# Nanobody against a phosphoribosyltransferase: what each mutation did at the interface

Target, a phosphoribosyltransferase from Spirochaetota (the sequence may be one domain of it): MKMLEDIKARIREIAFPEIDLIVGIARGGIIPAAMLAGFLKKDLDFIWFQYRNDLHQVVFDSPLCVKLPEKPLSGKKILLVEDRVKTGSTLLKAKEELEKKGGKIISLAVNGKADISLFDENCFPFPWIMNERI

Starting binder, a 122-residue nanobody (VHH): QVQLVESGGGLVQPGGSLRLSCAASGFTGRIYIMGWYRQAPGKQRELVARFVLFILANYADSVKGRFTISGDNAKNTVYLQMNSLKPEDTAVYYCNAITFPEDSDDDPYEYWGQGTQVTVSS

Predicted starting complex, target first:
């Protein structure tokens, strides 16, 4: 189990590259993106994906981007944040969407493989999760 | 059903202050983001401020240092303290909330209030 201070300590150890904007992959990326935005004193936005339409029907084999960041992206160095990377498919899709808008992407995972990995371990609960699944 | 109710708008002179509030009701699950957008006549709706998990504030550049977002998590309410108001702040201000259902449903829902008018003029 990682405590919040373990995650903060890991963030302090990273030599972050130059970043203009932090984008969290909602939902799981919201909290870590907000923490990094506060720590790095950088702007924050989000990208949203969904597997269901407005009628709550499952309609896709892969996630559909339902909302892009509202802040300008063209020419920006973007830290793209995800909480947990397993297959990397969501991270790749998010990167592609942001690159279409002219962003230059550096990925970060709290746990899993990315350009920057805080941890790359077996699955562990995050200290900010209120409702655990099984 | 989920409702967002804004209040606190009005007419104020340049340099004045207003405090908006937005109370969320009728939802299940967790509110992840509450915030304020604004729309002036003939303009696109733009972000003003967000409050992530009632902890981290995020502001548009045009309002940094003048506006402060705060909240009361127990009441699912956010506030926007608007100081040093300028005529260009004149707009309808909309409350926005992003929620996730508390059970196994992962889909986020986005909700909007009906808006409150803020007018800054001499």
């Amino acid at each position: 189990m990682k405590m919040l201070e373990d995650i903060k300590a890991r963030i302090r150890e990273i030599a972050f590259p130059e970043i203009d904007l932090i984008v969290g992959i909602a939902r799981g990326g919201i909290i870590p993106a907000a923490m990094l935005a506060g720590f790095l004193k950088k702007d924050l936005d989000f990208i949203w994906f969904q597997y269901r339409n407005d009628l709550h029907q499952v309609v896709f084999d892969s996630p559909l981007c339902v909302k892009l960041p509202e802040k300008p992206l063209s020419g920006k160095k973007i830290l793209l944040v995800e909480d947990r990377v397993k297959t990397g498919s969501t991270l790749l899709k998010a990167k592609e969407e942001l690159e279409k808008k002219g962003g230059k992407i550096i990925s970060l995972a709290v746990n899993g493989k990315a350009d920057i990995s805080l941890f790359d371990e077996n699955c562990f609960p995050f200290p900010w999760i209120m409702n655990e699944r099984i | 059903q989920v409702q967002l109710v804004e209040s606190g708008g009005g007419l104020v002179q340049p340099g004045g202050s207003l405090r908006l509030s937005c109370a969320a009701s009728g939802f299940t699950g967790r509110i992840y983001i509450m915030g304020w957008y604004r729309q002036a006549p003939g303009k696109q709706r733009e972000l003003v401020a967000r409050f992530v998990l009632f902890i981290l504030a995020n502001y548009a550049d045009s309002v940094k240092g003048r506006f402060t977002i705060s909240g009361d998590n127990a009441k699912n309410t956010v506030y926007l303290q608007m100081n040093s108001l300028k005529p260009e702040d004149t707009a309808v201000y909309y409350c926005n909330a992003i929620t996730f259902p508390e059970d196994s449903d992962d889909d986020p829902y986005e909700y909007w209030g009906q808006g409150t008018q803020v007018t800054v003029s001499s």

## The site

Residues are numbered sequentially along each chain, so the nanobody numbers don't follow an antibody scheme. The target surface had a greasy centre, with Ile30, Ile31 and Ala34 on helices and Phe46 and Trp48 on strands. Charged residues surrounded it: Arg27, Arg52, Lys67 and Lys71 were positive, Asp43, Asp45 and Glu70 negative.

In the starting model, CDR1 placed Tyr32 against target Arg27 and Ile30, and Ile33 against Phe46 and Trp48. From CDR2, Arg50 formed a salt bridge with target Asp45, while Val52, Leu53 and Leu56 covered greasy surface. CDR3 added Phe100 over Arg27 and Ile30, Ile98 and Pro108 on Trp48, and two salt bridges, Asp105 to Arg52 and Glu110 to Lys67.

All of this is computed, not measured: a model predicted the structures, and each effect was read from how its scores for the interface compared between designs. Whether any of these designs really binds is unknown. Each variant was built on the working design, meaning the best one so far.

## CDR3 and CDR2, around Arg27 and Asp45

The way I see it, Asp105Asn was a non-event for predicted binding, and the working design stayed as it was. Asp105, in CDR3, had paired its negative charge with target Arg52. Neutral Asn105 couldn't keep that salt bridge, but its backbone hydrogen-bonded to target Arg27 instead. The new bond may have offset the lost one.

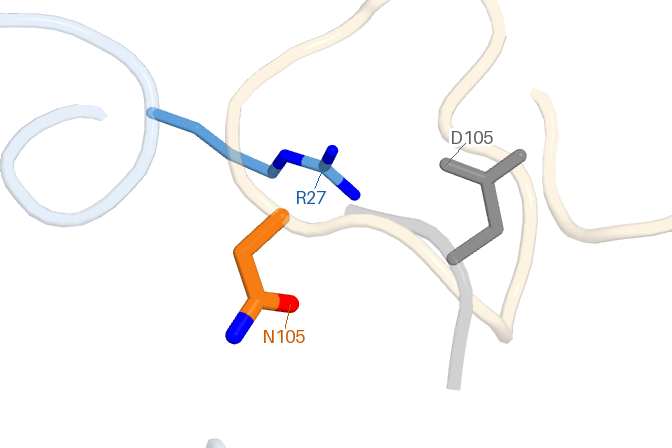
Close-up of Asp105Asn with target Arg27, the old binder laid onto the new pose; the old side chain is gray, the new one orange and the target blue. Only one of the repeated predictions is pictured each time, with dashes for its possible hydrogen bonds; some don't hold up in repeat predictions, and the text doesn't count them.

Carrying Glu102Ser, the binder was predicted to bind like the working design, which was kept. Neither the charged Glu102 nor the small, polar Ser102 had a steady contact with the target. With no contact to lose, a flat result was probably to be expected from this CDR3 position.

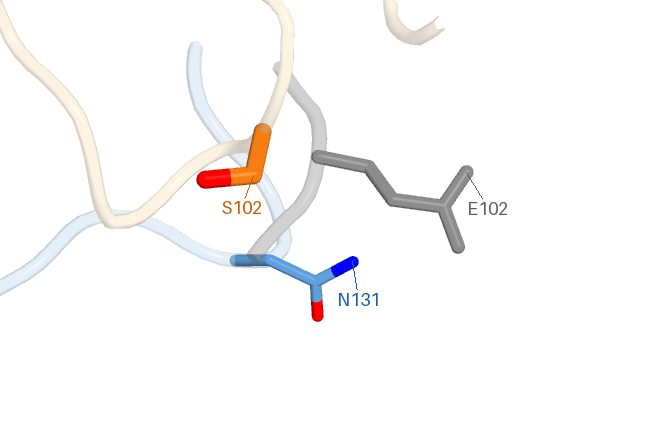
Close-up of Glu102Ser, with target Asn131 drawn.

Predicted binding of the target by this binder after Arg50Tyr and Asn58Tyr, made together in CDR2, deteriorated, so neither was carried forward. Arg50 had held a salt bridge with target Asp45, and Asn58 had only grazed Leu44 and Lys71. The model couldn't place either new tyrosine with confidence. Tyrosine has no positive charge to offer Asp45, which may be part of the reason, but the pair can't be split on this evidence.

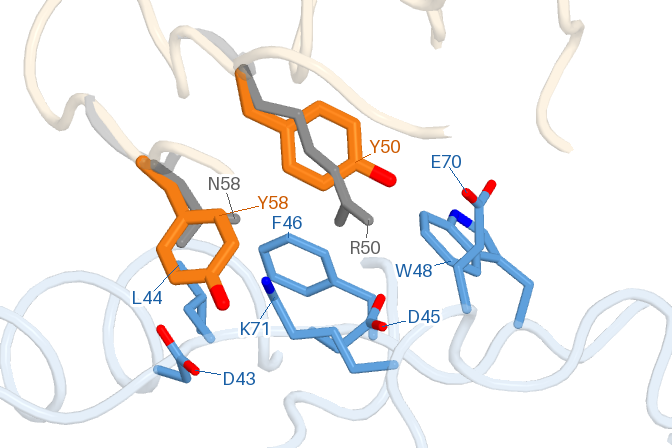
Close-up of Asn58Tyr and Arg50Tyr, laid onto the earlier design's pose, with target residues including Asp43, Leu44, Asp45 and Lys71.

Asn58Ser: predicted binding held steady versus the working design, which still had Asn58 and went on unchanged. Ser58 is smaller than asparagine but also polar, and its position was uncertain in the model. Since Asn58 had made only light contact with target Leu44 and Lys71, there was probably little to lose. This also shows that position 58 could change without a predicted penalty, though it doesn't clear the bulkier Tyr58.

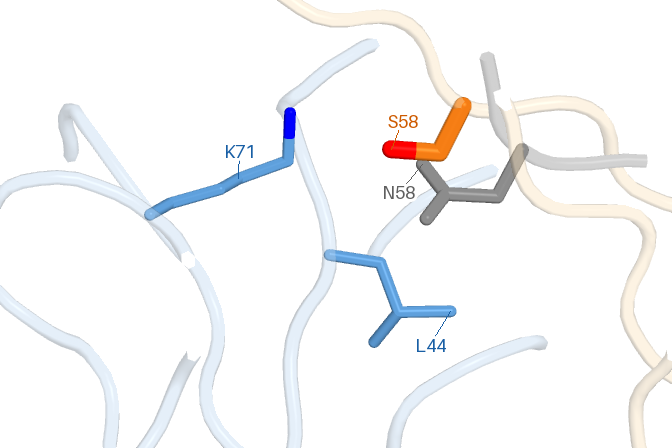
Close-up of Asn58Ser, with target Leu44 and Lys71.

The way I see it, Asp106Ala was a non-event for predicted binding, and Asp106 stayed. This CDR3 aspartate had only brushed target Arg27. Ala106 has no charge, yet its backbone formed a hydrogen bond to the same arginine. Elsewhere, Val52 lost its contact with target Phe46. The gain and the loss may simply have cancelled.

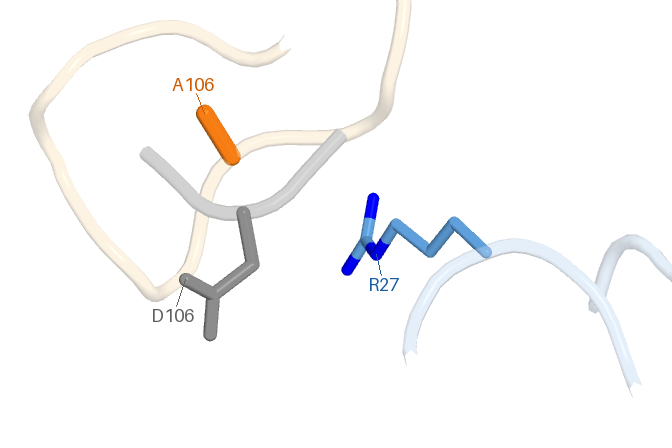
Close-up of Asp106Ala with target Arg27, the old binder laid onto the new pose.

Carrying Tyr109Ser, the binder was predicted to bind like the working design, and the mutation was dropped. Tyr109 sits late in CDR3 and had no steady target contact; nor did Ser109. Phe100 picked up a contact with target Ala26, but that didn't move the prediction. The large ring at 109 was apparently not contributing much in this pose.

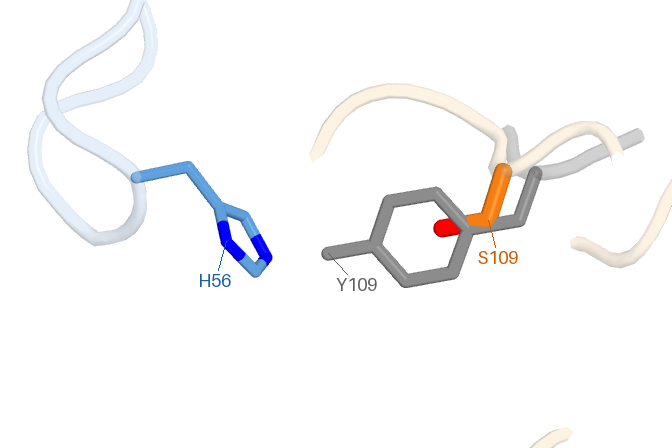
Close-up of Tyr109Ser, with target His56 drawn.

Predicted binding of the target by this binder after Phe100Trp remained comparable, so Phe100 was retained. Phe100 had rested on target Arg27 and Ile30. The larger Trp100 kept both and also reached Ala26 and Trp48. My reading is that Phe100 already supplied most of what an aromatic ring could offer here, so extra contact alone didn't pay.

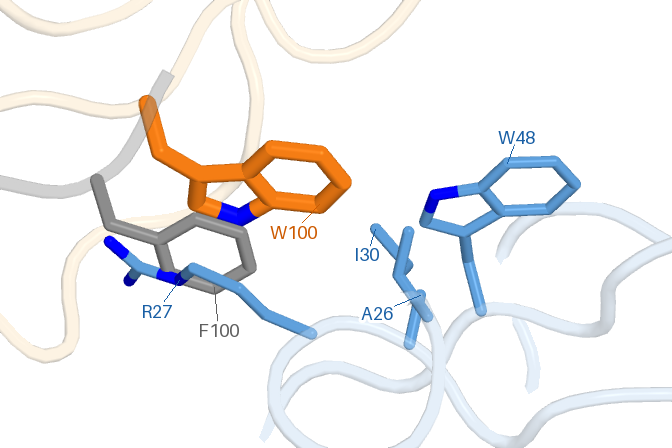
Close-up of Phe100Trp, with target Ala26, Arg27, Ile30 and Trp48.

## Where CDR1 meets CDR3, over Ile30, Phe46 and Trp48

Ile33Pro: predicted binding deteriorated versus the working design, which kept Ile33. That CDR1 isoleucine had sat against target Phe46 and Trp48, two aromatic residues in the greasy centre. Pro33 is smaller and more rigid, and the model gave it no reliable position. It probably filled the space less well.

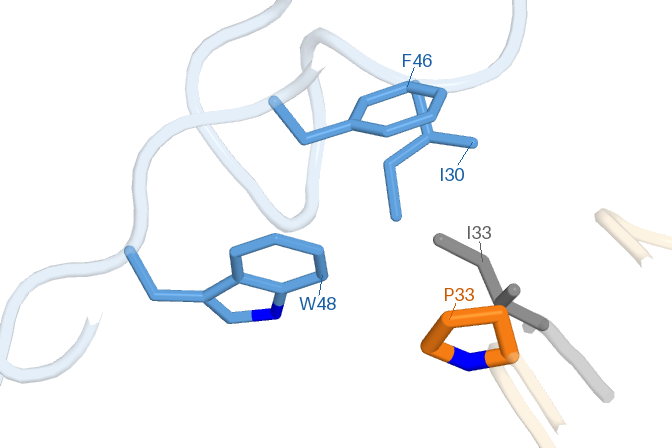
Close-up of Ile33Pro, with target Ile30, Phe46 and Trp48.

The way I see it, Asp106Gly was a non-event for predicted binding, and the working design again stayed put. Gly106 had no side chain to offer and no steady target contact, whereas Asp106 had brushed Arg27. Framework Tyr37 also lost its hydrogen bond to target Glu70. Together with the alanine result, this suggests that the charge at 106 mattered little in this pose.

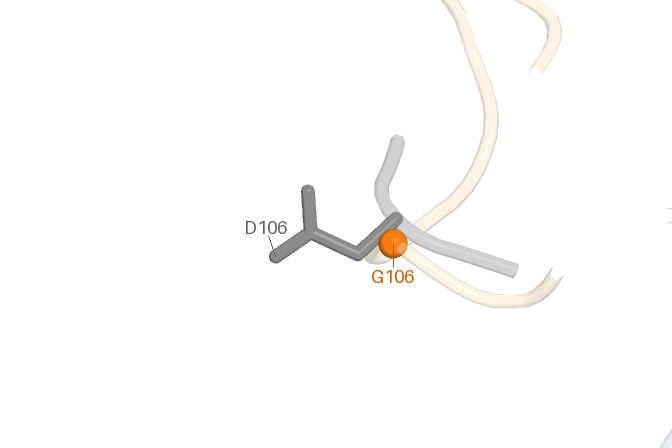
Close-up of Asp106Gly, the old binder laid onto the new pose.

Carrying Phe100Tyr and Glu102Ser, the binder was predicted to bind better than the working design, and the pair was carried forward. Tyr100 kept an aromatic ring on target Arg27 but exchanged Ile30 for Trp48. Ser102, which had found nothing steady when tested alone, now had a backbone hydrogen bond to Arg27. The whole pose shifted as well. Glu102Ser had been neutral alone, but Phe100Tyr was never tested alone, so the gain belongs to the pair. Losing the negative charge of Glu102 doesn't explain it by itself.

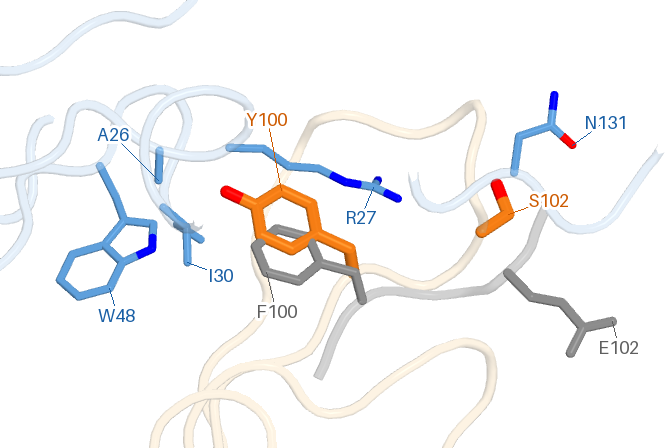
Close-up of Phe100Tyr and Glu102Ser, with target residues including Arg27, Ile30, Trp48 and Asn131.

Predicted binding of the target by this binder after Tyr32Glu deteriorated, so Tyr32 stayed in the working design. In the shifted pose, Tyr32 had lain on target Arg27 and Ile30 and hydrogen-bonded to Arg27. Glu32 made a salt bridge with Arg27 but lost Ile30, and the binder's own Arg30 ended up near Arg27, like charge facing like. The new salt bridge probably didn't make up for the missing aromatic ring.

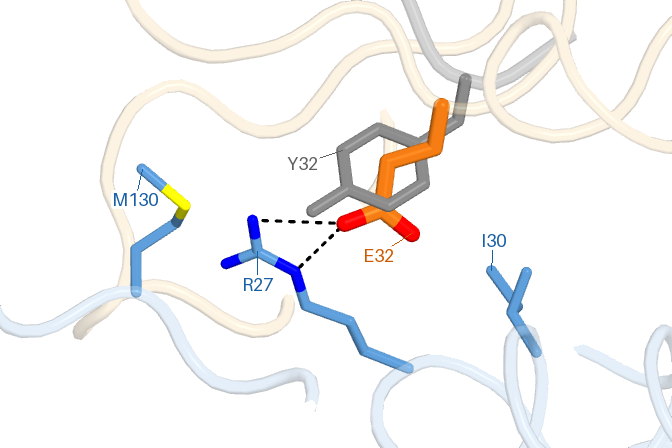
Close-up of Tyr32Glu, with target Arg27, Ile30 and Met130.

Ile33Phe: predicted binding improved over the working design by a large margin, and Phe33 was carried forward. After the shift in pose, Ile33 had touched only target Phe46. Phe33 covered Ile30, Phe46 and Trp48. Around it, Lys64 gained a salt bridge with Asp43 and Ile98 a contact with Lys67, while Arg50 lost a hydrogen bond to the backbone of Leu44. A larger, aromatic side chain likely suits this greasy patch better than isoleucine.

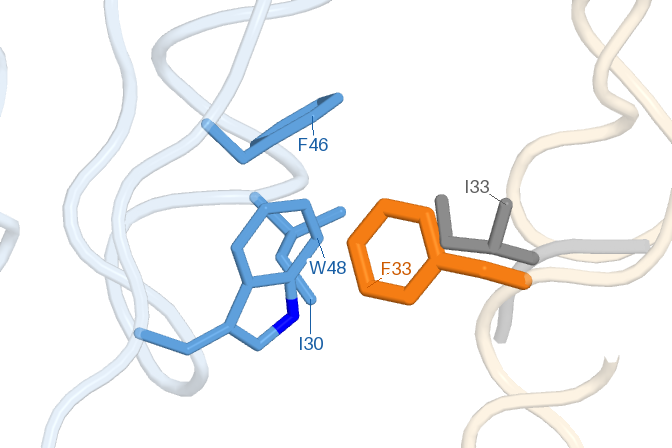
Close-up of Ile33Phe, with target Ile30, Phe46 and Trp48.

The way I see it, Phe33Val together with Asp106Gln was a loss for predicted binding, and a large one, so both were left out. Val33 kept only Trp48 of the three target residues under Phe33. Gln106 brushed Arg27 just as Asp106 had. The Lys64 to Asp43 salt bridge disappeared, as did contacts from Ile98 to Lys67 and from Tyr111 to Asp54. Valine's smaller size is a likely contributor, but with two mutations made at once the split isn't proven.

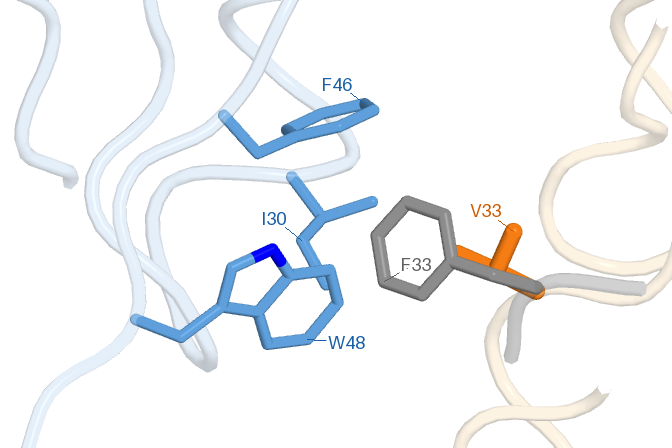
Close-up of Phe33Val, with target Ile30, Phe46 and Trp48.

## The outer edge of CDR1 and CDR3

Carrying Asp103Asn, the binder was predicted to bind like the working design, and Asp103 was kept. This CDR3 aspartate had lightly touched target Arg27 and Glu132. Neutral Asn103 made a backbone hydrogen bond to Arg27. Glu132 is negative, so an aspartate beside it was perhaps no great asset, and giving up its charge cost nothing visible.

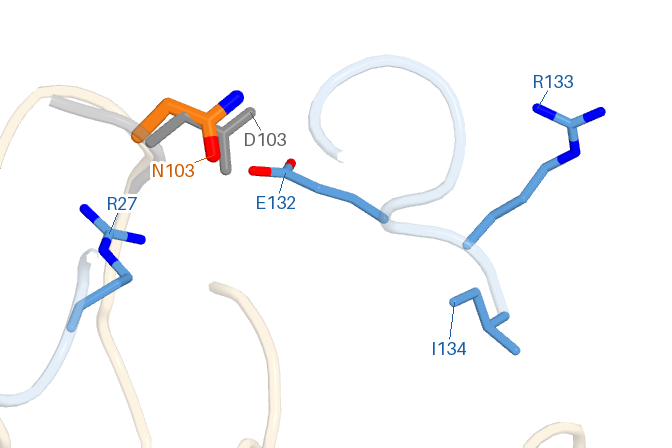
Close-up of Asp103Asn, with target Arg27, Glu132, Arg133 and Ile134.

Predicted binding of the target by this binder after Arg30Ile and Phe33Ile, both in CDR1, deteriorated, and neither was kept. Ile30 found target Met130, where Arg30 had only grazed Asn131 and Glu132. Ile33 kept Trp48 but lost Ile30 and Phe46. Other contacts were reshuffled: Asp105 regained its salt bridge with Arg52, while Tyr32 lost its hydrogen bond to Arg27 and Lys64 its salt bridge with Asp43. The reduced cover at 33 is a plausible cause, though the pair leaves Arg30Ile unjudged.

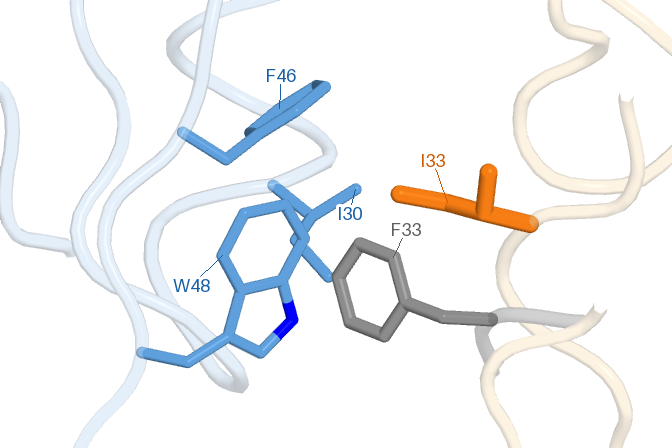
Close-up of Phe33Ile, with target Ile30, Phe46 and Trp48.

Ser102Gly: predicted binding held steady versus the working design, which kept Ser102. The contact here was a backbone hydrogen bond to target Arg27, and Gly102 made it too. Tyr111 lost its contact with Asp54, without visible effect. The likely lesson is that a bond made by the backbone doesn't need a particular side chain.

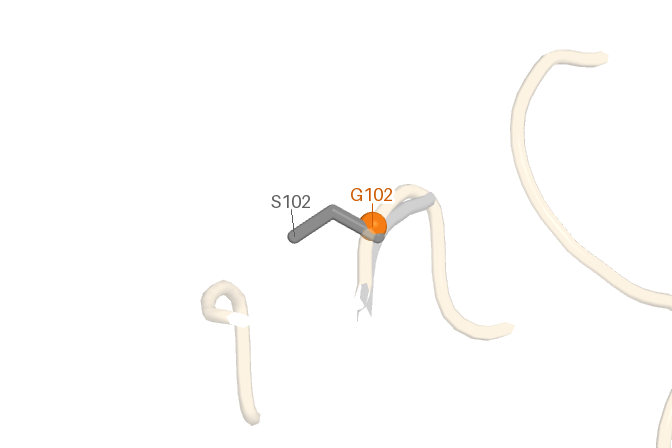
Close-up of Ser102Gly.

The way I see it, Arg30Phe was a gain for predicted binding, and it was carried forward. Phe30 itself had no steady target contact, where Arg30 had grazed Asn131 and Glu132. The changes were elsewhere: Phe33 reached Ala26, Tyr37 hydrogen-bonded to Lys67, and Asp105 formed a salt bridge with Arg52. Pro108 and Tyr109 gave up contacts with Gln50 and Arg52. The contacts don't show how Phe30 brought this about, so the reason remains open.

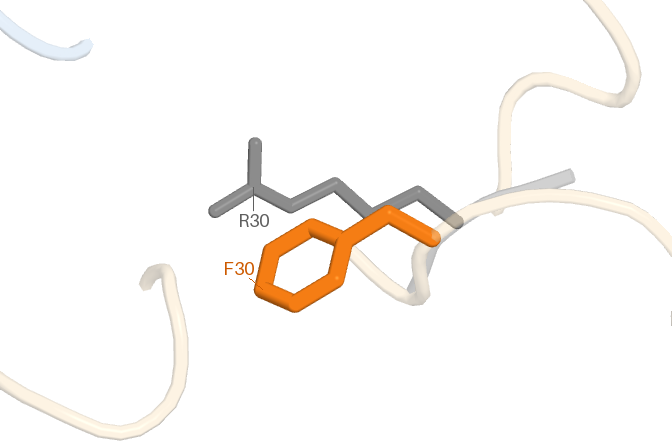
Close-up of Arg30Phe, the old binder laid onto the new pose.

That last variant was the overall best, predicted to bind far better than the start, with four mutations: Arg30Phe, Ile33Phe, Phe100Tyr and Glu102Ser.

Final binder: QVQLVESGGGLVQPGGSLRLSCAASGFTGFIYFMGWYRQAPGKQRELVARFVLFILANYADSVKGRFTISGDNAKNTVYLQMNSLKPEDTAVYYCNAITYPSDSDDDPYEYWGQGTQVTVSS

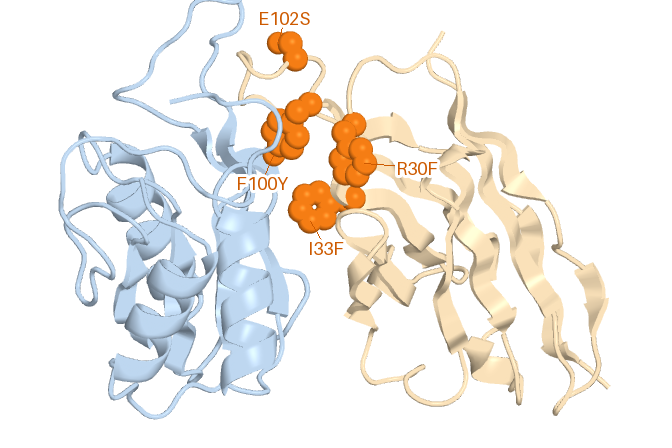
The whole final complex, target pale blue and binder pale orange, with the side chains that differ from the start as orange spheres.

## What this target wants from a binder

The predictions most clearly favored a large aromatic side chain at binder position 33, over target Ile30, Phe46 and Trp48. Phenylalanine beat isoleucine directly. Proline did worse than isoleucine, and the valine and isoleucine reversals also lost ground, though each came with a second mutation.

Next to it, position 32 favored tyrosine, which combines a ring with a polar group against target Arg27 and Ile30. Glutamate's charge was a poor substitute. At 100, an aromatic residue fits the evidence: phenylalanine and tryptophan were equivalent early on, and tyrosine belonged to an improving pair. Phenylalanine at 30 was also favored, for reasons the contacts don't reveal.

In CDR2, keeping Arg50 opposite target Asp45 is the cautious choice, since the only variant without it did worse, with Asn58Tyr alongside. Position 58 accepted a small polar residue.

Positions 102, 103, 105 and 106 tolerated the single changes tried, and several could reach Arg27 through the backbone. That tolerance depends on the pose, though. In the final model Asp106 formed a salt bridge with Arg27 and Asp105 one with Arg52, and neither was retested there. The salt bridges from Lys64 to Asp43 and from Glu110 to Lys67 were never tested directly, so they are worth keeping rather than proven.

What to avoid, on these predictions, is shrinking or stiffening the side chain at 33, or giving up the ring at 32 for a charge. Extra contacts alone are no guide either, as Phe100Trp showed.